Tuning a minibinder against an M67 family metallopeptidase

The starting design is a 71-residue helical minibinder that lays its first two helices against an M67 family metallopeptidase from Halodesulfurarchaeum sp. All structures and outcomes here are computed, so each statement about binding is a prediction from a modelled interface.

Target: MQLAASVRESIVEHALEAAPKEACGLLGGRTGPPATVQDSIRTPNVASTPTRRFEIDPEALLAGRETFIEKGVELIGFYHSHPNGPNEPSATDLDTARWTDTYTVIVSLSGSEPEIGAWLFTGEAFEPKQIAVQTKPTDGDST

Starting design: RSALYRWFAYFIRRVRRVPDPEARRRRLEFGREDIYKMYRQYAANRRLEGGRISREEFERLFREFLRSLRR

This is the structural model for those sequences.
Amino acid sequence: MQLAASVRESIVEHALEAAPKEACGLLGGRTGPPATVQDSIRTPNVASTPTRRFEIDPEALLAGRETFIEKGVELIGFYHSHPNGPNEPSATDLDTARWTDTYTVIVSLSGSEPEIGAWLFTGEAFEPKQIAVQTKPTDGDST
Amino acid sequence: RSALYRWFAYFIRRVRRVPDPEARRRRLEFGREDIYKMYRQYAANRRLEGGRISREEFERLFREFLRSLRR
């Protein structure tokens, strides 16, 4: 998975600002191959226990999909943070996931530096994906 | 259920602002799919039976919501 450096920075900044609550948001780009994340949209975490769970605000999701369409990118996945856990999907993440064939980016704040993991939800499992951070935006490149 | 109906209300308001009829129809279709997946995840997060809601029952609720907008 290719990830724009600006998107990585935005996701990490959101995770740090939201801690000890889980940050969450939308990922925009192209499915590939390779999958390319070109944009992100922060969303409110509306979970009842936001320090241990995330839930994307449904209105923000719907509005964000529209924003991606206007920019000519696809909604290809979601991100969230684990302020006190690893950059891997939790048992809760697996039990509640319902968006088959979408990417998941997880930011861990439990170490000395933020760590990012990428995954594809197959409908039954999270498949790990390698991350390549890009210093140039790949979105908005019309031709 | 009241959360779902708020999502329906928000969704319909935004779809109605789409001027092109074909674009409006496409948004109506894929937006309902998004809401369906969101609702299943919402219910799963709360360990509610709605996490297994069928697409048919979901569409019934959406039609019920649309009927409620007449007033």

On the binder's first helix, Trp7 touches target Pro58, and Tyr10 lies against target Glu59 and Leu62. Binder Arg14 and Arg27 form salt bridges with target Glu66. Along the second helix, Asp34 pairs with target Arg65, Arg46 pairs with target Glu55, and Met38 rests among target Pro58, Leu61, Leu62 and Trp99. Below, residues belong to the binder unless marked as the target's. The parent sequence is the best design so far, and changes are discarded unless they improve on it.

1. With tyrosine in place of Asp34, predicted binding is about the same. The salt bridge to target Arg65 goes, but the ring keeps touching target Arg65 and Trp99 and also reaches target Leu61 and Leu75. Extra packing may offset the lost charge pair.

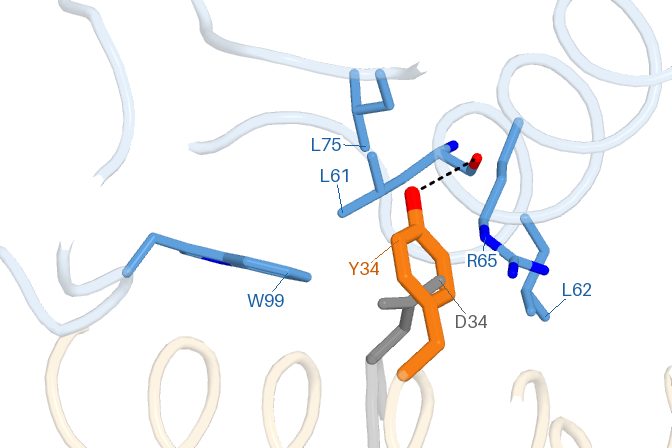
Tyrosine (orange) in place of Asp34 (gray), with target Leu61, Leu62, Arg65, Leu75 and Trp99 in blue. Throughout, dashed lines are the polar contacts of just the one model drawn; the text goes by what most predictions agree on, which may be fewer bonds.

2. Methionine in place of Trp7, isoleucine in place of Phe30 and leucine in place of Met38 make the modelled interaction much weaker. No reliable placement emerges. Two aromatic rings are removed, one beside target Pro58 and one grazing target Arg65, and the central hydrophobic contact is reshaped, so the cause is unresolved.

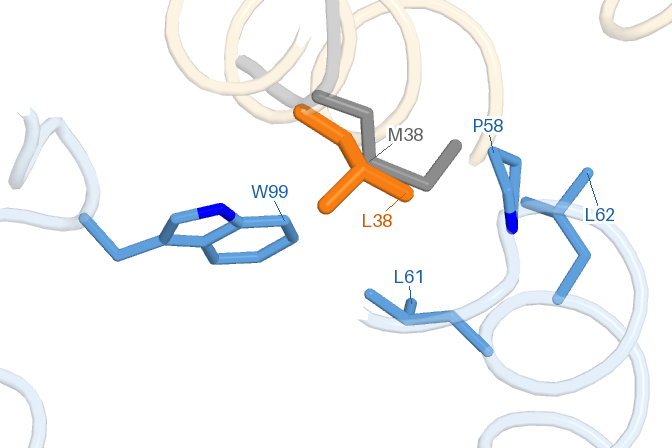
Leucine in place of Met38, overlaid on the earlier pose, with target Pro58, Leu61, Leu62 and Trp99.

3. A design with glutamine in place of Phe30, glutamate in place of Asp34 and lysine in place of Gly51 is predicted to bind worse. The binder shifts, and none of the new side chains keeps a lasting contact. Glu34 retains the negative charge but loses the bridge to target Arg65, and Arg27 loses its bridge to target Glu66.

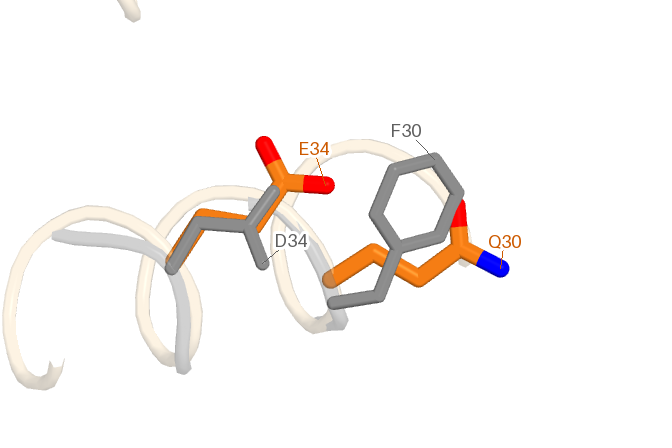
Glutamate in place of Asp34 and glutamine in place of Phe30, with the old binder overlaid on the new pose.

4. Glutamate in place of Arg52 makes the modelled interaction much stronger. This loop arginine has no stable target contact, whereas the glutamate forms a salt bridge with target Arg98. Since Arg40 already puts positive charge near that target residue, an acidic partner plausibly suits the area. Elsewhere, Arg27 gains a bridge to target Glu70 and Gln41 a hydrogen bond to target Trp99. This becomes the parent sequence.

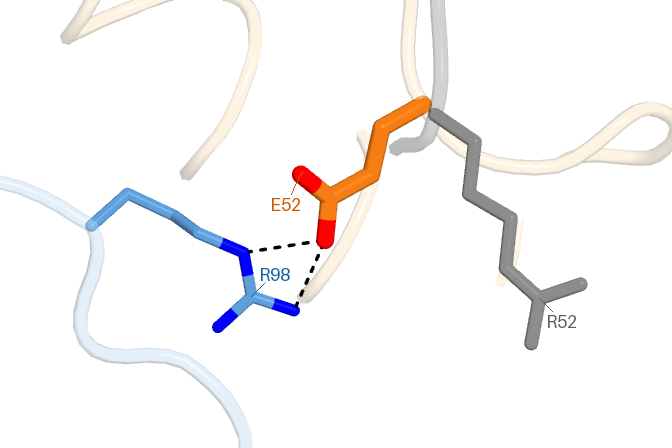
Glutamate in place of Arg52, with target Arg98.

5. Leucine in place of Met38, on its own, is far inferior by the score. Both residues touch target Pro58, Leu61 and Leu62, and leucine adds target Trp99, so the contacts don't explain the drop. Its branched shape may fit less easily than flexible methionine with these particular neighbours.

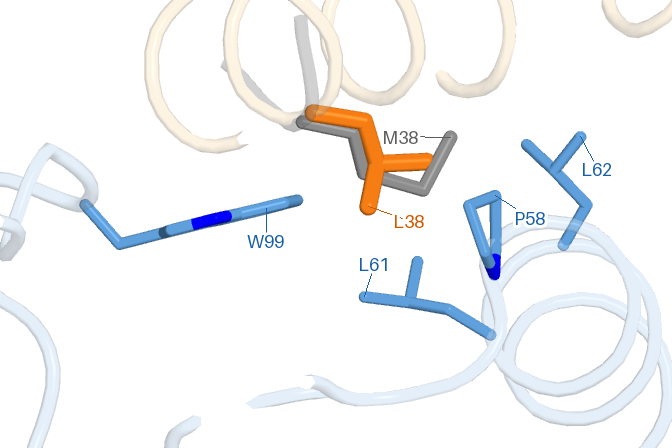
Leucine in place of Met38, with target Pro58, Leu61, Leu62 and Trp99.

6. Asparagine in place of Tyr10, tyrosine in place of Lys37 and glutamine in place of Asn45 give much worse predicted binding. The binder's position becomes uncertain. Losing the ring over target Leu62 could matter, as could larger side chains beside target Trp99 and Thr96.

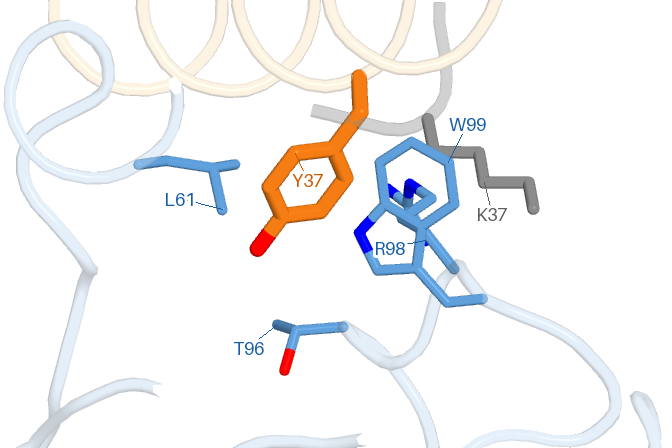
Tyrosine in place of Lys37, with target Leu61, Thr96, Arg98 and Trp99.

7. With aspartate in place of Arg14, tyrosine in place of Gln41 and threonine in place of Arg47, the modelled interaction weakens sharply. There is no dependable pose. Asp14 would put an acid where arginine pairs with target Glu66, and Tyr41 replaces the amide bonded to target Trp99. Either might outweigh any benefit of removing a like charge near target Arg53.

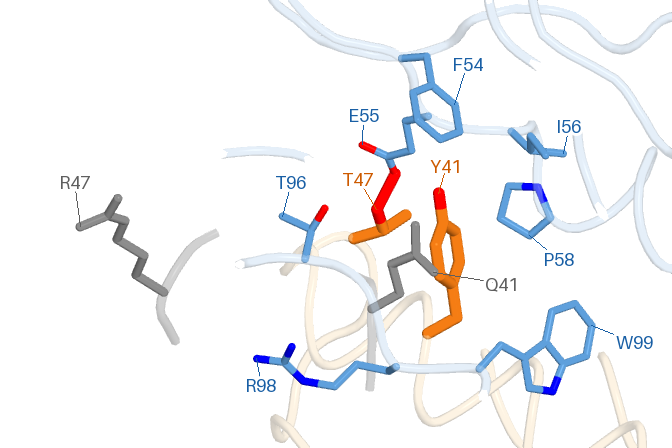
Tyrosine in place of Gln41 and threonine in place of Arg47, with target residues including Glu55, Thr96, Arg98 and Trp99.

8. Alanine in place of Tyr10, isoleucine in place of Gln41 and glutamate in place of Arg47 yield a design far inferior by the score. The model cannot settle on an arrangement. Alanine offers little cover for target Glu59 and Leu62, and isoleucine's side chain cannot hydrogen-bond. Whether Glu47 suits target Arg53 remains open.

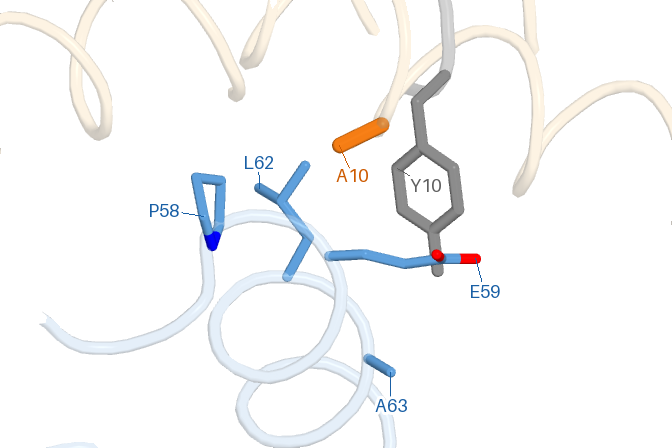
Alanine in place of Tyr10, with target Pro58, Glu59, Leu62 and Ala63.

9. Isoleucine in place of the binder's own Leu61 is predicted to bind much worse. Neither side chain, on the third helix, makes lasting contact with the target. Yet Arg27 loses its bridge to target Glu70, and Gln41 switches its hydrogen bond from target Trp99 to the backbone of target Thr96. Branching close to the backbone may disturb how the binder's helices fit together.

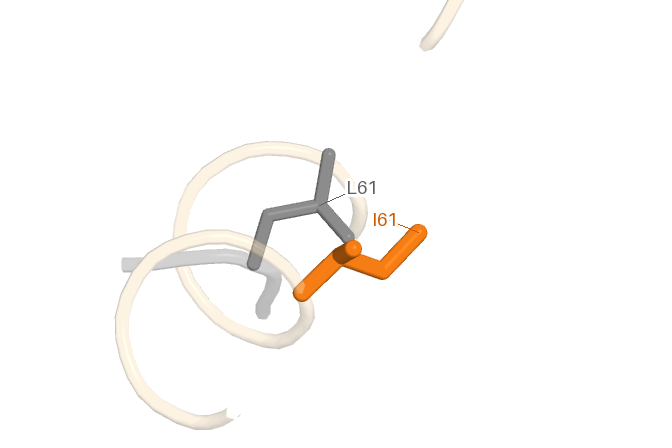
Isoleucine in place of binder Leu61, with no target residue near enough to show.

10. The modelled interaction gets far weaker with leucine in place of Met38, glutamate in place of Arg40 and serine in place of Glu52. Serine gives up the bridge to target Arg98, and Glu40 touches that arginine without forming a replacement. The pose moves, separating Arg14 from target Glu66 and leaving Leu38 out of contact with target Leu61.

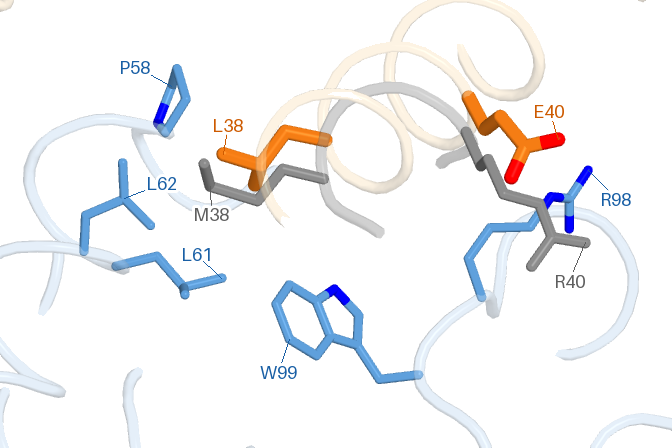
Leucine in place of Met38 and glutamate in place of Arg40, with target Pro58, Leu61, Leu62, Arg98 and Trp99.

11. Glutamate in place of Phe30, leucine in place of Ile35 and glutamate in place of Arg40 lower predicted binding greatly. The parent's Phe30 lies against target Arg65 and Ile69, while Glu30 only brushes the arginine. Leu35 still meets target Leu62, and Glu40 again makes no bridge to target Arg98. The lost aromatic packing is one plausible contributor.

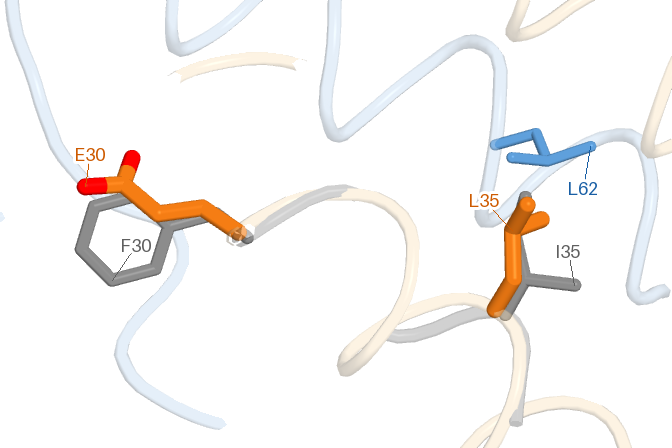
Glutamate in place of Phe30 and leucine in place of Ile35, with the old binder overlaid on the new pose beside target Leu62.

12. A design carrying glutamate in place of Arg14, tyrosine in place of Arg27 and proline in place of Glu52 is far inferior by the score. It finds no trustworthy position. The changes remove the salt-bridge partners of target Glu66, Glu70 and Arg98 together, which likely explains the decline.

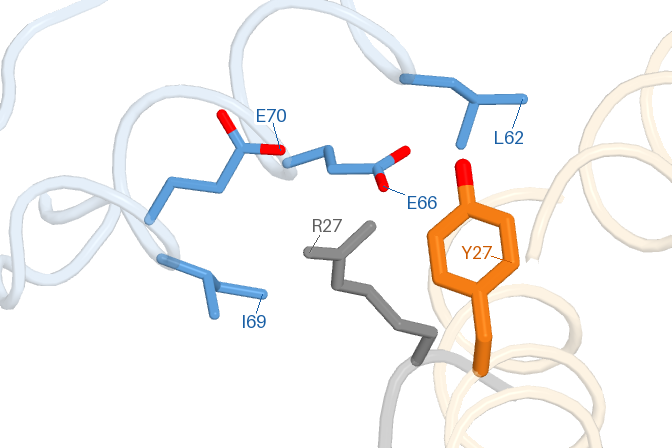
Tyrosine in place of Arg27, with target Leu62, Glu66, Ile69 and Glu70.

13. Histidine in place of Arg46 is predicted to bind far worse. It still touches and hydrogen-bonds to target Glu55, but the salt bridge is gone, as is the distant one from Arg27 to target Glu70. A shorter, mostly neutral side chain seems a poor substitute for arginine here.

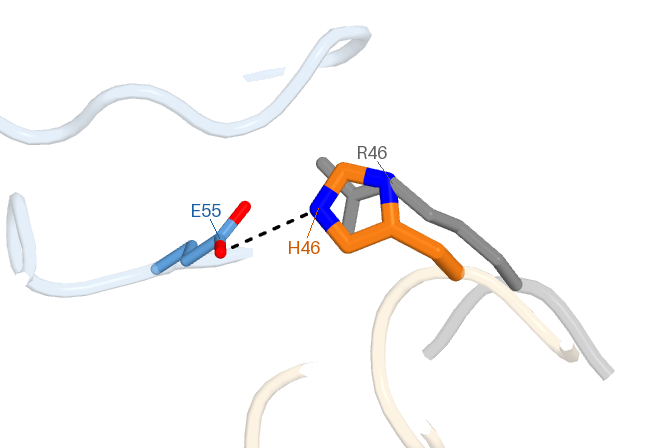
Histidine in place of Arg46, with target Glu55.

14. With leucine in place of Phe11, tyrosine in place of Asn45 and histidine in place of Arg46, the modelled interaction is much weaker. No clear binding arrangement appears. His46 is already costly alone, so little can be concluded about the smaller residue near target Leu62 or the larger one near target Thr96.

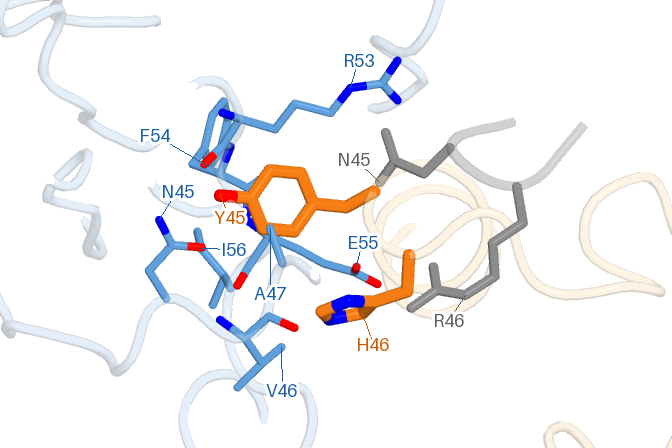
Tyrosine in place of Asn45 and histidine in place of Arg46, overlaid on the earlier pose, with target residues including Arg53, Phe54 and Glu55.

15. Phenylalanine in place of Tyr10 leaves predicted binding essentially level, and the parent sequence stays. The ring covers target Glu59 and Leu62 as before, suggesting that the hydroxyl adds little.

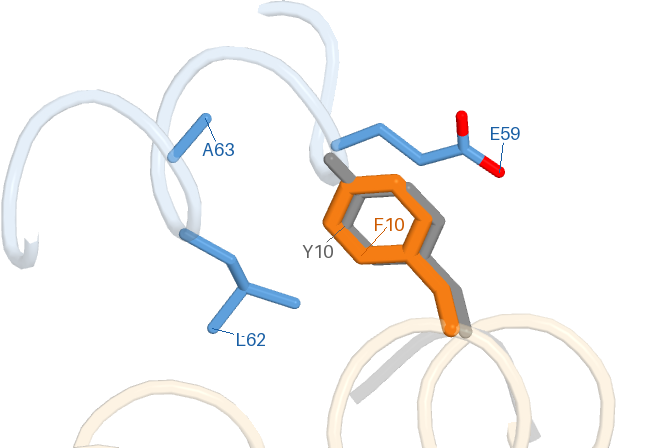
Phenylalanine in place of Tyr10, with target Glu59, Leu62 and Ala63.

16. Together, phenylalanine in place of Tyr10, asparagine in place of Lys37 and leucine in place of Met38 are predicted to bind better. Phe10 keeps its predecessor's contacts, Asn37 touches target Arg98 as well as Trp99, and Leu38 adds target Trp99 to the methionine's partners. Asp34 gains a hydrogen bond to that tryptophan. Since Phe10 alone is neutral and Leu38 alone unfavorable, Asn37 may help by removing positive charge near target Arg98 or by accommodating the leucine, but it is never tested separately. All three changes are kept.

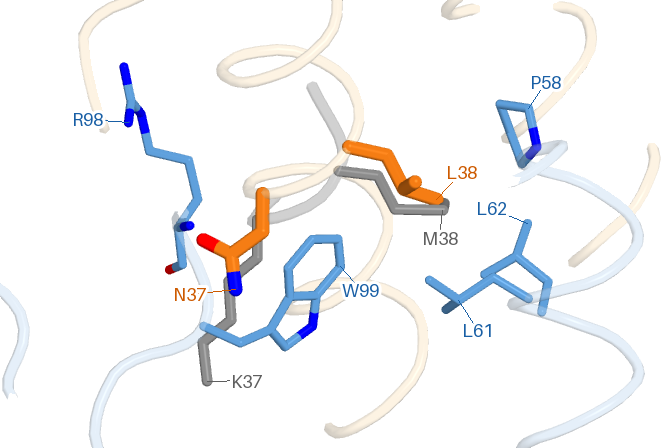
Leucine in place of Met38 and asparagine in place of Lys37, with target Pro58, Leu61, Leu62, Arg98 and Trp99.

That design, carrying Phe10, Asn37, Leu38 and Glu52, is the best overall. It has a confidently modelled interface and is predicted to bind far better than the start.

Final design: RSALYRWFAFFIRRVRRVPDPEARRRRLEFGREDIYNLYRQYAANRRLEGGEISREEFERLFREFLRSLRR

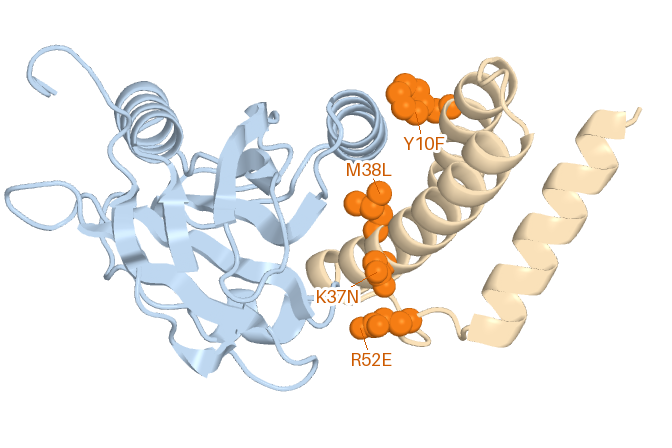
The final complex, with the target pale blue, the binder pale orange and the changed side chains as orange spheres.

For this target, the predictions favor a hydrophobic centre ringed by complementary charges. Trp7, an aromatic ring at position 10, Ile35 and residue 38 cover the patch formed by target Pro58, Leu61, Leu62 and Trp99, while Phe30 covers target Arg65 and Ile69. Position 34 accepts aspartate or tyrosine. Among the charges, the clearest evidence supports glutamate at 52 for target Arg98 and arginine at 46 for target Glu55. Arginines at 14 and 27, facing target Glu66 and Glu70, and glutamine at 41 also look worth keeping, though they are only changed in combinations.

The predictions argue against breaking those charge pairs, stripping away the aromatic rings, or assuming that a conservative swap is harmless, even at binder position 61 away from the interface. Leucine at 38 is favored only alongside Phe10 and Asn37; otherwise methionine is the safer predicted choice.